# A Helical Minibinder Against an Rrf2 Family Regulator

A site made largely of nonpolar helical surface, with charged residues along its margins, poses a problem of both shape and polarity. A binder must cover the hydrocarbon without crowding it, while leaving nearby polar groups either a partner or access to water. The target here is an Rrf2 family transcriptional regulator from unclassified Bacillota, and the binder is a 65-residue helical protein. All structures and effects described below come from computation, and none has been measured experimentally.

Target sequence: MITKKAEYAIIILAELAAHQGDTVLTSREIATSRSIPVNLVIQLMPLLHEAGWTTGTRGPGGGIKLAIDPANITLQEVIEKVDGNISITRCLFSDQPCGNKSHCSLRDIWIKAQTKMLSVLEEVSIKELARAMTRDN

Starting binder sequence: SILSKVASEAFLEAFEYALESSKLSKEEKKLFLKQGKDILFDMFDEDDEDANETYKKIKEKVEKN

The two are predicted to dock like this:
């Protein structure tokens, strides 16, 4: 499912989307604005740059901004870049204890649920999320 | 947060879709709800307002069906 690491990546991108234009933000400014541990912002930034979503400038007044229109970045894409394949049924099919294995009788139904959730997340863009975050806050 | 709202609403839509597209016995619906509660609160804190609202909705949906 969605990890805290993926959640923070989404929040970082949404914060940058809220400051579009010529404004750049440092990793520390992003961390402070959204109460994200600064070490996680620094750790995540290379992944976001590799995906082509962010770009940076060096030196005084330097920082980070979006490299593309946030309407073209979906929640599903960000989650998969950070976490790999999305699975809500992972704990039901592994040897890891996240529930009672006798409950695996509903595996096919949870596969249906997972497929639907992915389709919903593919329809939500970083731009839409950023807009909602600034309006509701 | 708005992210917890979006994610919990995506889970709600997925849960309802799977429930309505499947022919579950009364006992299977109870199990589906219990597993859904465990998954939902594995994703969110137990005091998260959006997650708790989603739990109320999936519980109501199961009890109606």
């Amino acid at each position: 499912m969605i990890t805290k690491k993926a959640e923070y990546a989404i929040i970082i991108l949404a914060e940058l989307a809220a400051h579009q234009g010529d404004t750049v933000l440092t990793s520390r400014e992003i961390a402070t604005s959204r109460s994200i541990p600064v070490n996680l912002v620094i750790q995540l930034m290379p992944l976001l740059h590799e995906a082509g979503w962010t770009t940076g400038t060096r030196g005084p007044g330097g920082g980070i901004k979006l490299a593309i229109d946030p309407a073209n970045i979906t929640l599903q894409e960000v989650i998969e870049k950070v976490d790999g394949n999305i699975s809500i049924t992972r704990c039901l099919f592994s040897d890891q204890p996240c529930g009672n294995k006798s409950h695996c009788s509903l595996r096919d139904i949870w596969i249906k649920a997972q497929t639907k959730m992915l389709s919903v997340l593919e329809e939500v863009s970083i731009k839409e999320l950023a807009r909602a975050m600034t309006r509701d806050n | 947060s708005i992210l917890s709202k979006v994610a919990s609403e995506a889970f709600l839509e997925a849960f309802e879709y799977a429930l309505e597209s499947s022919k579950l016995s009364k006992e299977e619906k109870k199990l589906f709800l219990k597993q859904g509660k465990d998954i939902l609160f594995d994703m969110f804190d137990e005091d998260d307002e959006d997650a708790n609202e989603t739990y109320k909705k999936i519980k109501e949906k199961v009890e109606k069906n």

In the starting model, binder helix 1 runs along the target helix bearing Ala113, Lys116, Met117 and Val120, while binder helix 2 faces the target's Leu106, Ile109 and Trp110. Each trial makes two swaps in the binder and is compared with the parent, meaning the best design so far.

## Helix 1 and the surface around Trp110

In the first trial, Leu3Lys/Phe32Ala is predicted to reduce binding sharply. The binder's Leu3 rests against the target's Glu7 and Ile10; lysine forms a salt bridge with Glu7 but lets go of Ile10. On helix 2, Phe32 covers the target's Leu106, Ile109 and Trp110, whereas alanine only grazes Leu106 and Trp110. Helix 1 also loses contacts further along. An exposed ion pair probably cannot repay so much lost nonpolar burial.

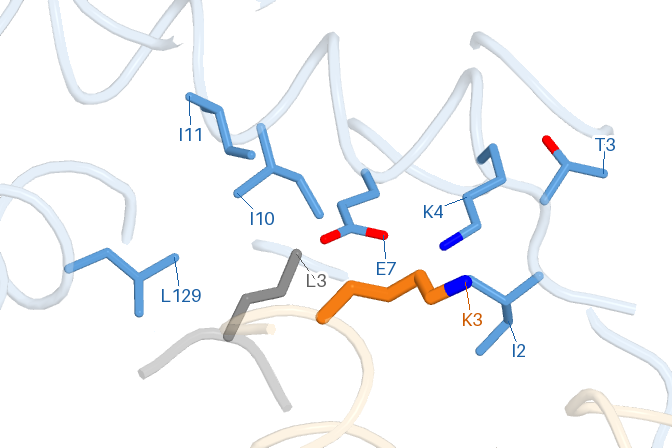
Leu3Lys near the target's Glu7 and Ile10, with the old side chain in gray, the new one in orange and target residues in blue. Only one of the repeated predictions is pictured each time, with dashes for its possible hydrogen bonds; only those that persist from model to model count as bonds in the text.

Taken as a pair, Tyr17Gln/Lys34Ile appears in the model to disfavor binding strongly. The binder's Tyr17 lies against the target's Lys116, a contact that glutamine does not keep, and position 34 has no lasting target contact as either residue. The whole binder shifts, gaining some contacts while losing others with the target's Lys116, Leu121 and Val124. The local changes do not explain why it moves.

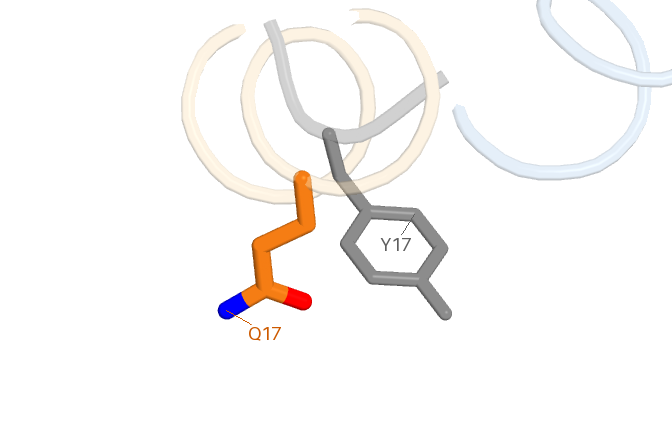
Tyr17Gln, with the old binder laid onto the new pose and no target residue near enough to be drawn.

Leu3Pro/Tyr17Arg is predicted to be roughly neutral for binding, so the parent stands. Proline, more easily accommodated in a helix's first turn than further in, keeps the target's Glu7 and Ile10 and adds Ile11. Arginine gives up the Lys116 contact just as glutamine does, which suggests that losing it is not enough to explain the previous trial.

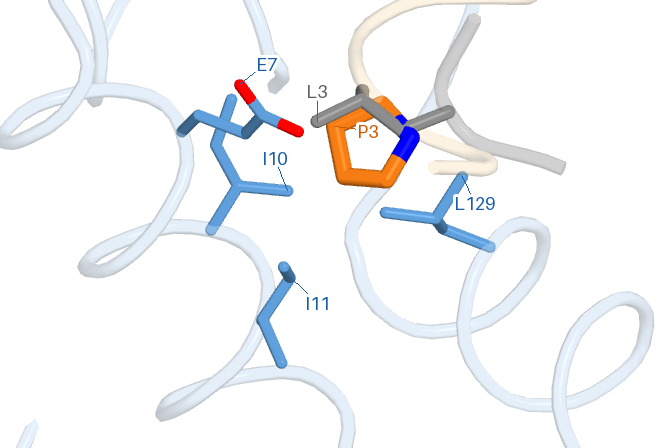
Leu3Pro beside the target's Glu7, Ile10 and Ile11.

The modelled interface after Ala18Phe/Phe32Trp is plausibly far less stable, and no reliable binding arrangement emerges. In the parent, Ala18 sits against the target's Ala113, and Phe32 already spans Leu106, Ile109 and Trp110. Both swaps add bulk where the surfaces meet, so crowding is a reasonable inference, though either could be responsible.

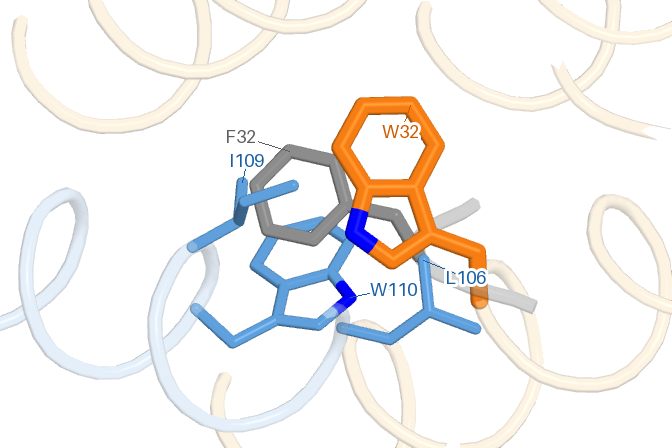
Phe32Trp with the target's Leu106, Ile109 and Trp110.

## The Leu106 edge and the middle of helix 1

For Glu28Asp/Leu31Val, the prediction is little change in binding. Both swaps shorten helix 2 side chains that touch the target's Leu106. Valine still reaches it, while aspartate makes only glancing contact. This edge seems to tolerate some trimming, but the parent is retained.

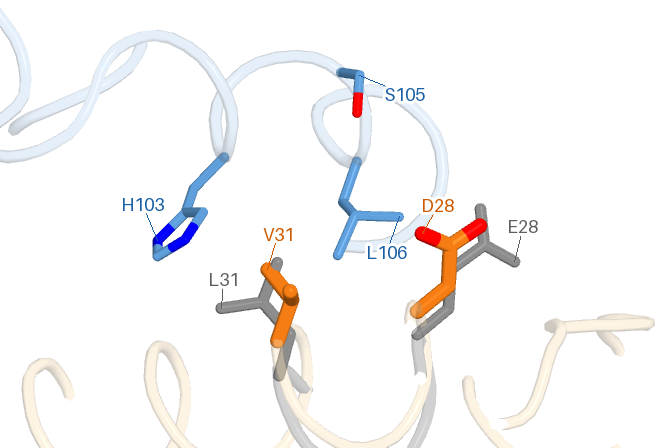
Leu31Val and Glu28Asp near the target's His103, Ser105 and Leu106.

Considered together, Phe11Met/Glu13Lys appears binding-neutral in the model and is not carried forward. Methionine keeps the target's Met117 but loses the Trp110 contact made by Phe11. Lysine at 13 still touches the target's Val120 but cannot form the glutamate's salt bridge with Lys116. Meanwhile the binder's Ala18 gains the target's Ile109. The salt bridge seems dispensable here, perhaps because water competes well for charges at the rim.

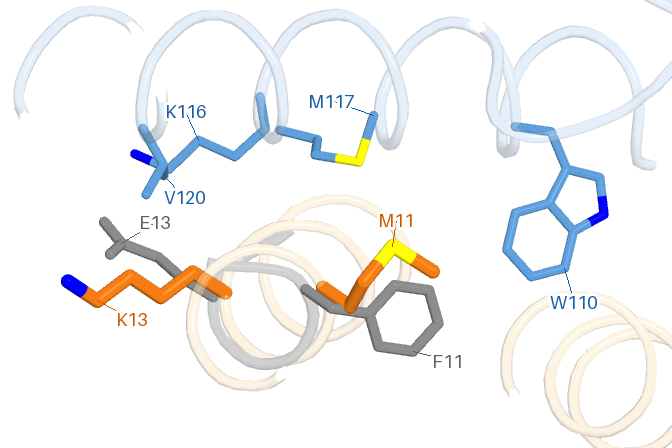
Glu13Lys and Phe11Met with the target's Trp110, Lys116, Met117 and Val120.

## The ends of helix 1 and its aromatic residues

Leu3Tyr/Ser21Thr is predicted to be favorable for binding and becomes the parent. Tyrosine covers the same target residues as leucine, Glu7 and Ile10, with a broader surface. At the far end of helix 1, threonine keeps the serine's backbone hydrogen bond to the target's Lys112 and adds another, and the neighboring Ser22 now also bonds to that lysine. This fuller polar network may explain the gain, although its share cannot be separated from the tyrosine's.

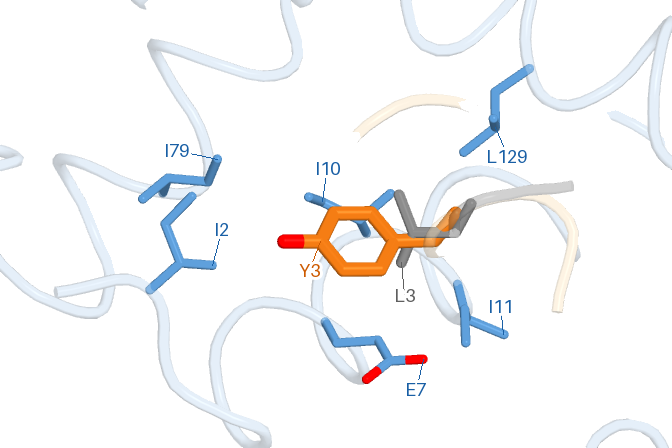
Leu3Tyr among the target's Ile2, Glu7, Ile10, Ile11 and Ile79.

After Tyr3Arg/Phe11Tyr, the computed interface is plausibly less stable. Arginine hydrogen-bonds to the backbone of the target's Ile2 and stays with Glu7 but, like lysine earlier, abandons Ile10. Tyrosine at 11 keeps the target's Met117 and trades Trp110 for Ile88, while the binder's Ile2, Val6 and Ala10 each lose a contact. Since Met11 also gives up Trp110 without an overall penalty, likelier causes are the uncovered Ile10 or a hydroxyl in nonpolar surroundings.

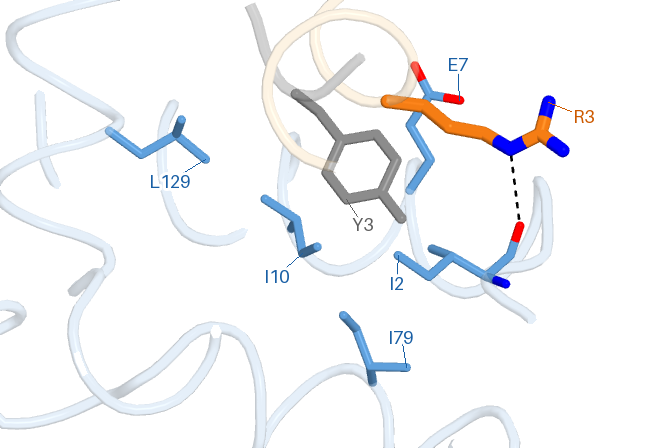
Tyr3Arg near the target's Ile2, Glu7 and Ile10.

Phe15Met/Asp42His is expected to do little to binding, and the parent is unchanged. Methionine takes over the phenylalanine's contact with the target's Trp110, suggesting that a flexible nonpolar chain can serve there. Histidine leans on the target's Met1, which aspartate hardly reaches. Elsewhere the binder's Ile39 gains the target's Leu92, while Ala10 loses Met117.

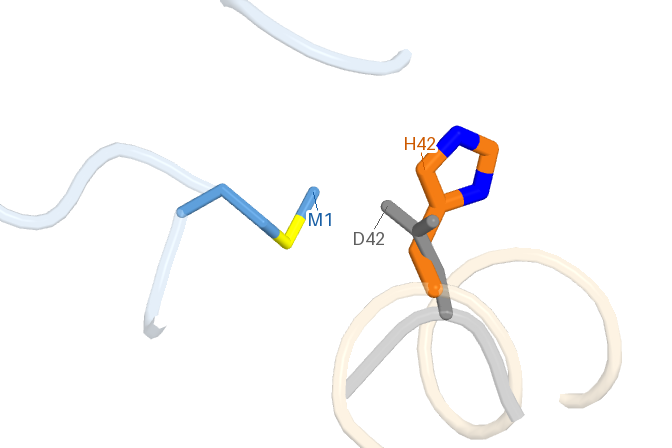
Asp42His beside the target's Met1.

## The connecting loop and the binder's N-terminus

In combination, Leu24Ile/Glu49Pro appears from the computation to favor binding, and this design becomes the parent. Isoleucine, in the loop between helices 1 and 2, touches the target's Ile109 as leucine does. Position 49, in helix 3, has no stable target contact before or after. The gains lie elsewhere: the binder's Ile39 meets the target's Leu92, and Asp42 hydrogen-bonds to the backbone of Met1. A stiffer or better seated binder could account for this, but the contacts do not reveal which swap matters.

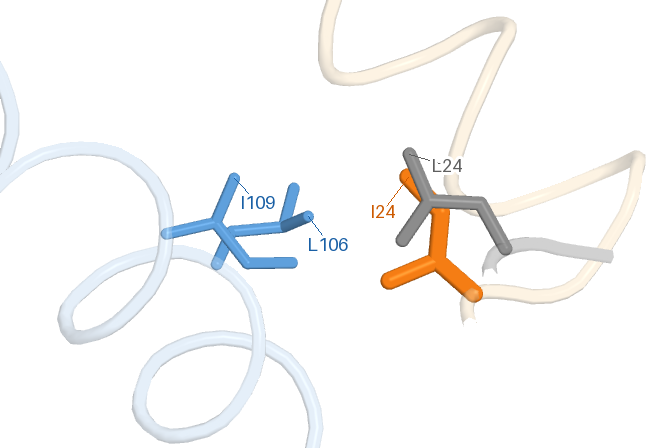
Leu24Ile near the target's Leu106 and Ile109.

Tyr3Phe/Ser4Met is predicted to be unfavorable for binding. Phenylalanine keeps the target's Glu7 and Ile10 and also reaches Ile2, Leu75 and Ile79. Methionine settles against Glu7, which serine only brushes, and the binder's Ser1 gains a hydrogen bond to that glutamate. The added contacts leave the decline unexplained, and they caution against equating more contact with a better design.

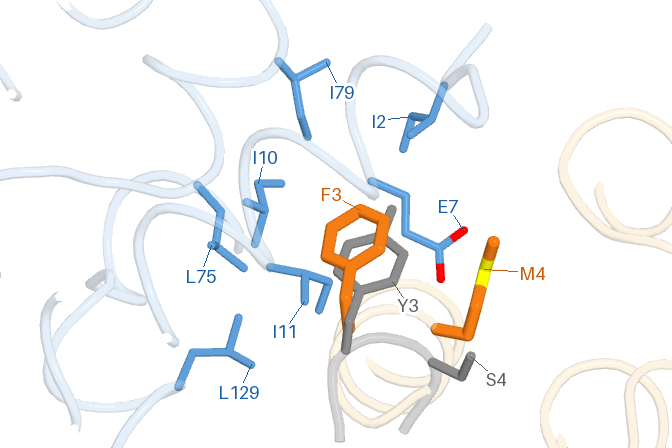
Tyr3Phe and Ser4Met with the target's Ile2, Glu7, Ile10, Leu75 and Ile79.

## The central face and the Lys112 margin

With Ala14Tyr/Gln35Trp, the predicted interface is plausibly much less stable, and the binder finds no well-defined placement. The parent's Ala14 nestles among the target's Ala113, Lys116 and Met117, where a tyrosine probably has no room. Gln35 touches the target's Leu92 and hydrogen-bonds to Trp110, an arrangement that a bulky indole is unlikely to reproduce.

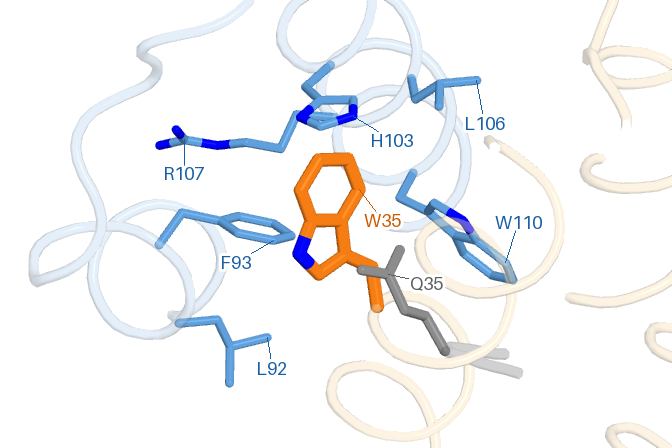
Gln35Trp near the target's Leu92, Phe93, Leu106 and Trp110.

The prediction for Ala10Glu/Ile24Lys is a large loss of binding, again without a dependable model of the complex. Ala10 faces the target's Met117, Val120 and Leu121, and Ile24 lies on Ile109. Each swap brings a charge onto a nonpolar surface, where shedding water without a countercharge is presumably costly.

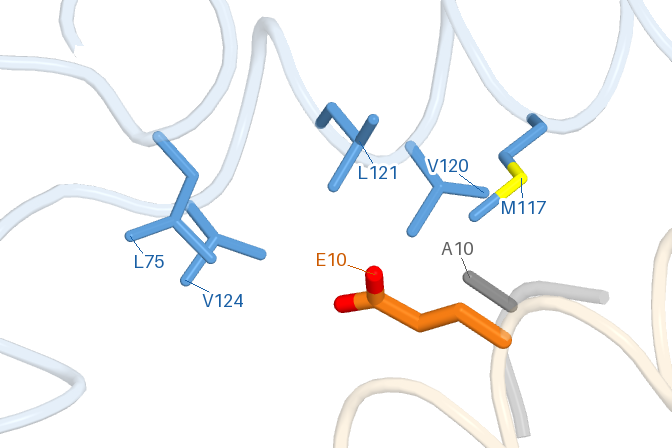
Ala10Glu with the target's Leu75, Met117, Val120, Leu121 and Val124.

Taken together, Thr21Leu/Phe32Leu appears in the model to disfavor binding heavily. Leucine at 21 loses both hydrogen bonds to the target's Lys112, and the bond from the binder's Ser22 disappears too, as does the salt bridge from Glu13 to the target's Lys116. Leucine at 32 keeps the target's Trp110 but not Ile109. Polar and nonpolar contacts are lost at once, so neither swap can be singled out.

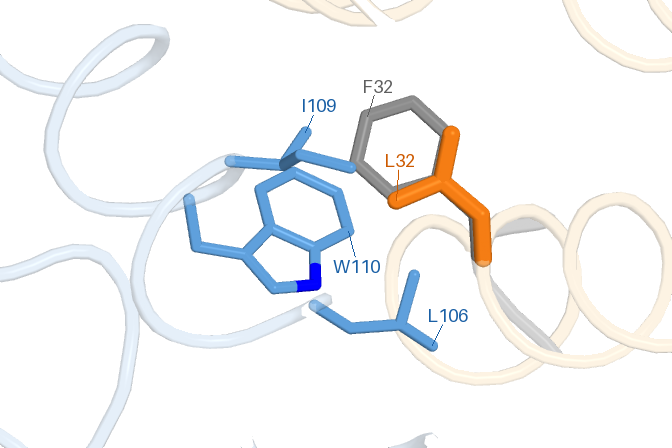
Phe32Leu, made alongside Thr21Leu, with the target's Leu106, Ile109 and Trp110.

Ser22Asn/Phe32Leu is predicted to be highly unfavorable for binding. Asparagine preserves the serine's contacts with the target's Ile109 and Lys112, yet the binder's Tyr17 and Thr21 both lose their hold on that lysine. Leu32 touches the target's Leu106 and Trp110 and again misses Ile109. The repetition casts suspicion on Phe32Leu, although both trials also disturb the Lys112 network.

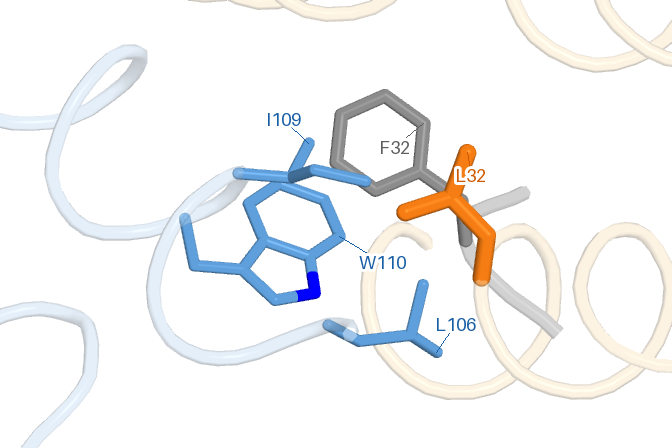
Phe32Leu, made alongside Ser22Asn, with the target's Leu106, Ile109 and Trp110.

The computed interface after Ala10Leu/Met43Tyr is plausibly far less stable. Leucine reaches the same target residues as alanine, Met117, Val120 and Leu121. Tyrosine at 43 keeps the target's Met1 and Ile2 but loses Met117. The binder's Ile2, Val6 and Phe11 lose contact with the target's Leu129, Val124 and Trp110, respectively, as though the added bulk were prying helix 1 away.

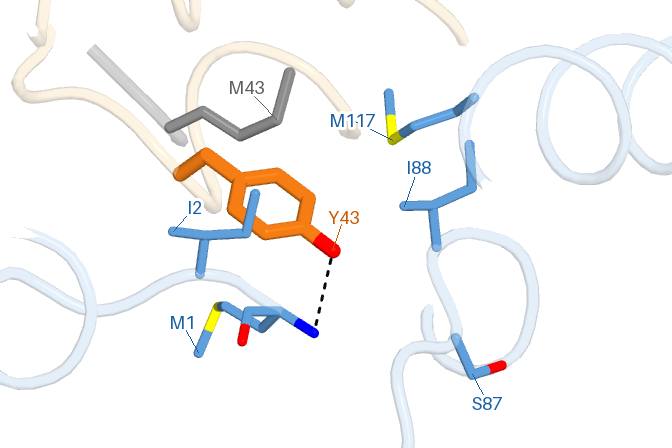
Met43Tyr near the target's Met1, Ile2, Ile88 and Met117.

## What the target asks of a binder

The best design carries Leu3Tyr/Ser21Thr/Leu24Ile/Glu49Pro. It is predicted to bind far better than the starting design, and its interface is modelled with confidence.

Final binder sequence: SIYSKVASEAFLEAFEYALETSKISKEEKKLFLKQGKDILFDMFDEDDPDANETYKKIKEKVEKN

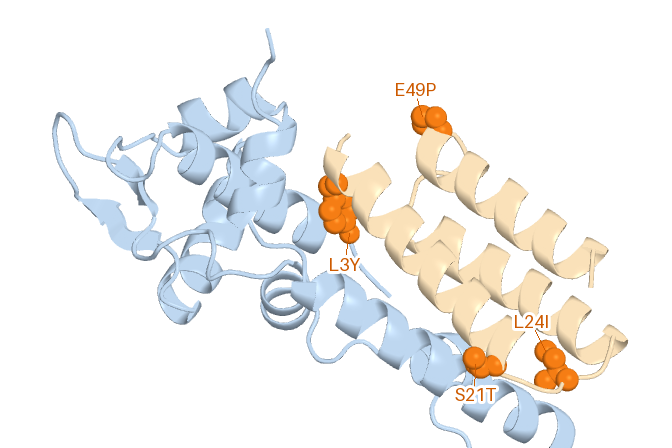
The final complex, with the target in pale blue, the binder in pale orange and the side chains that differ from the start as orange spheres.

The predictions favor alanine at binder positions 10, 14 and 18, where helix 1 lies close to the target's surface from Ala113 to Leu121. They favor phenylalanine at 32, over the target's Ile109 and Trp110, since every design with a smaller or larger residue there fares much worse. Nonpolar side chains suit positions 11, 15 and 24, and the best design retains Gln35 as a hydrogen-bond partner for the target's Trp110 and Met43 against Met117.

At the margins, the models prefer small hydroxyl-bearing residues at 21 and 22 for the target's Lys112, and a residue at 3 that covers the target's Ile10, with tyrosine in the best design. Proline at 49 accompanies a predicted gain without any steady target contact, while positions 13, 28, 31 and 42 seem more forgiving. Because all swaps come in pairs, these assignments remain inferences. The predictions argue against enlarging the three alanines, placing charge on the nonpolar face, and trading nonpolar cover for exposed polar contacts.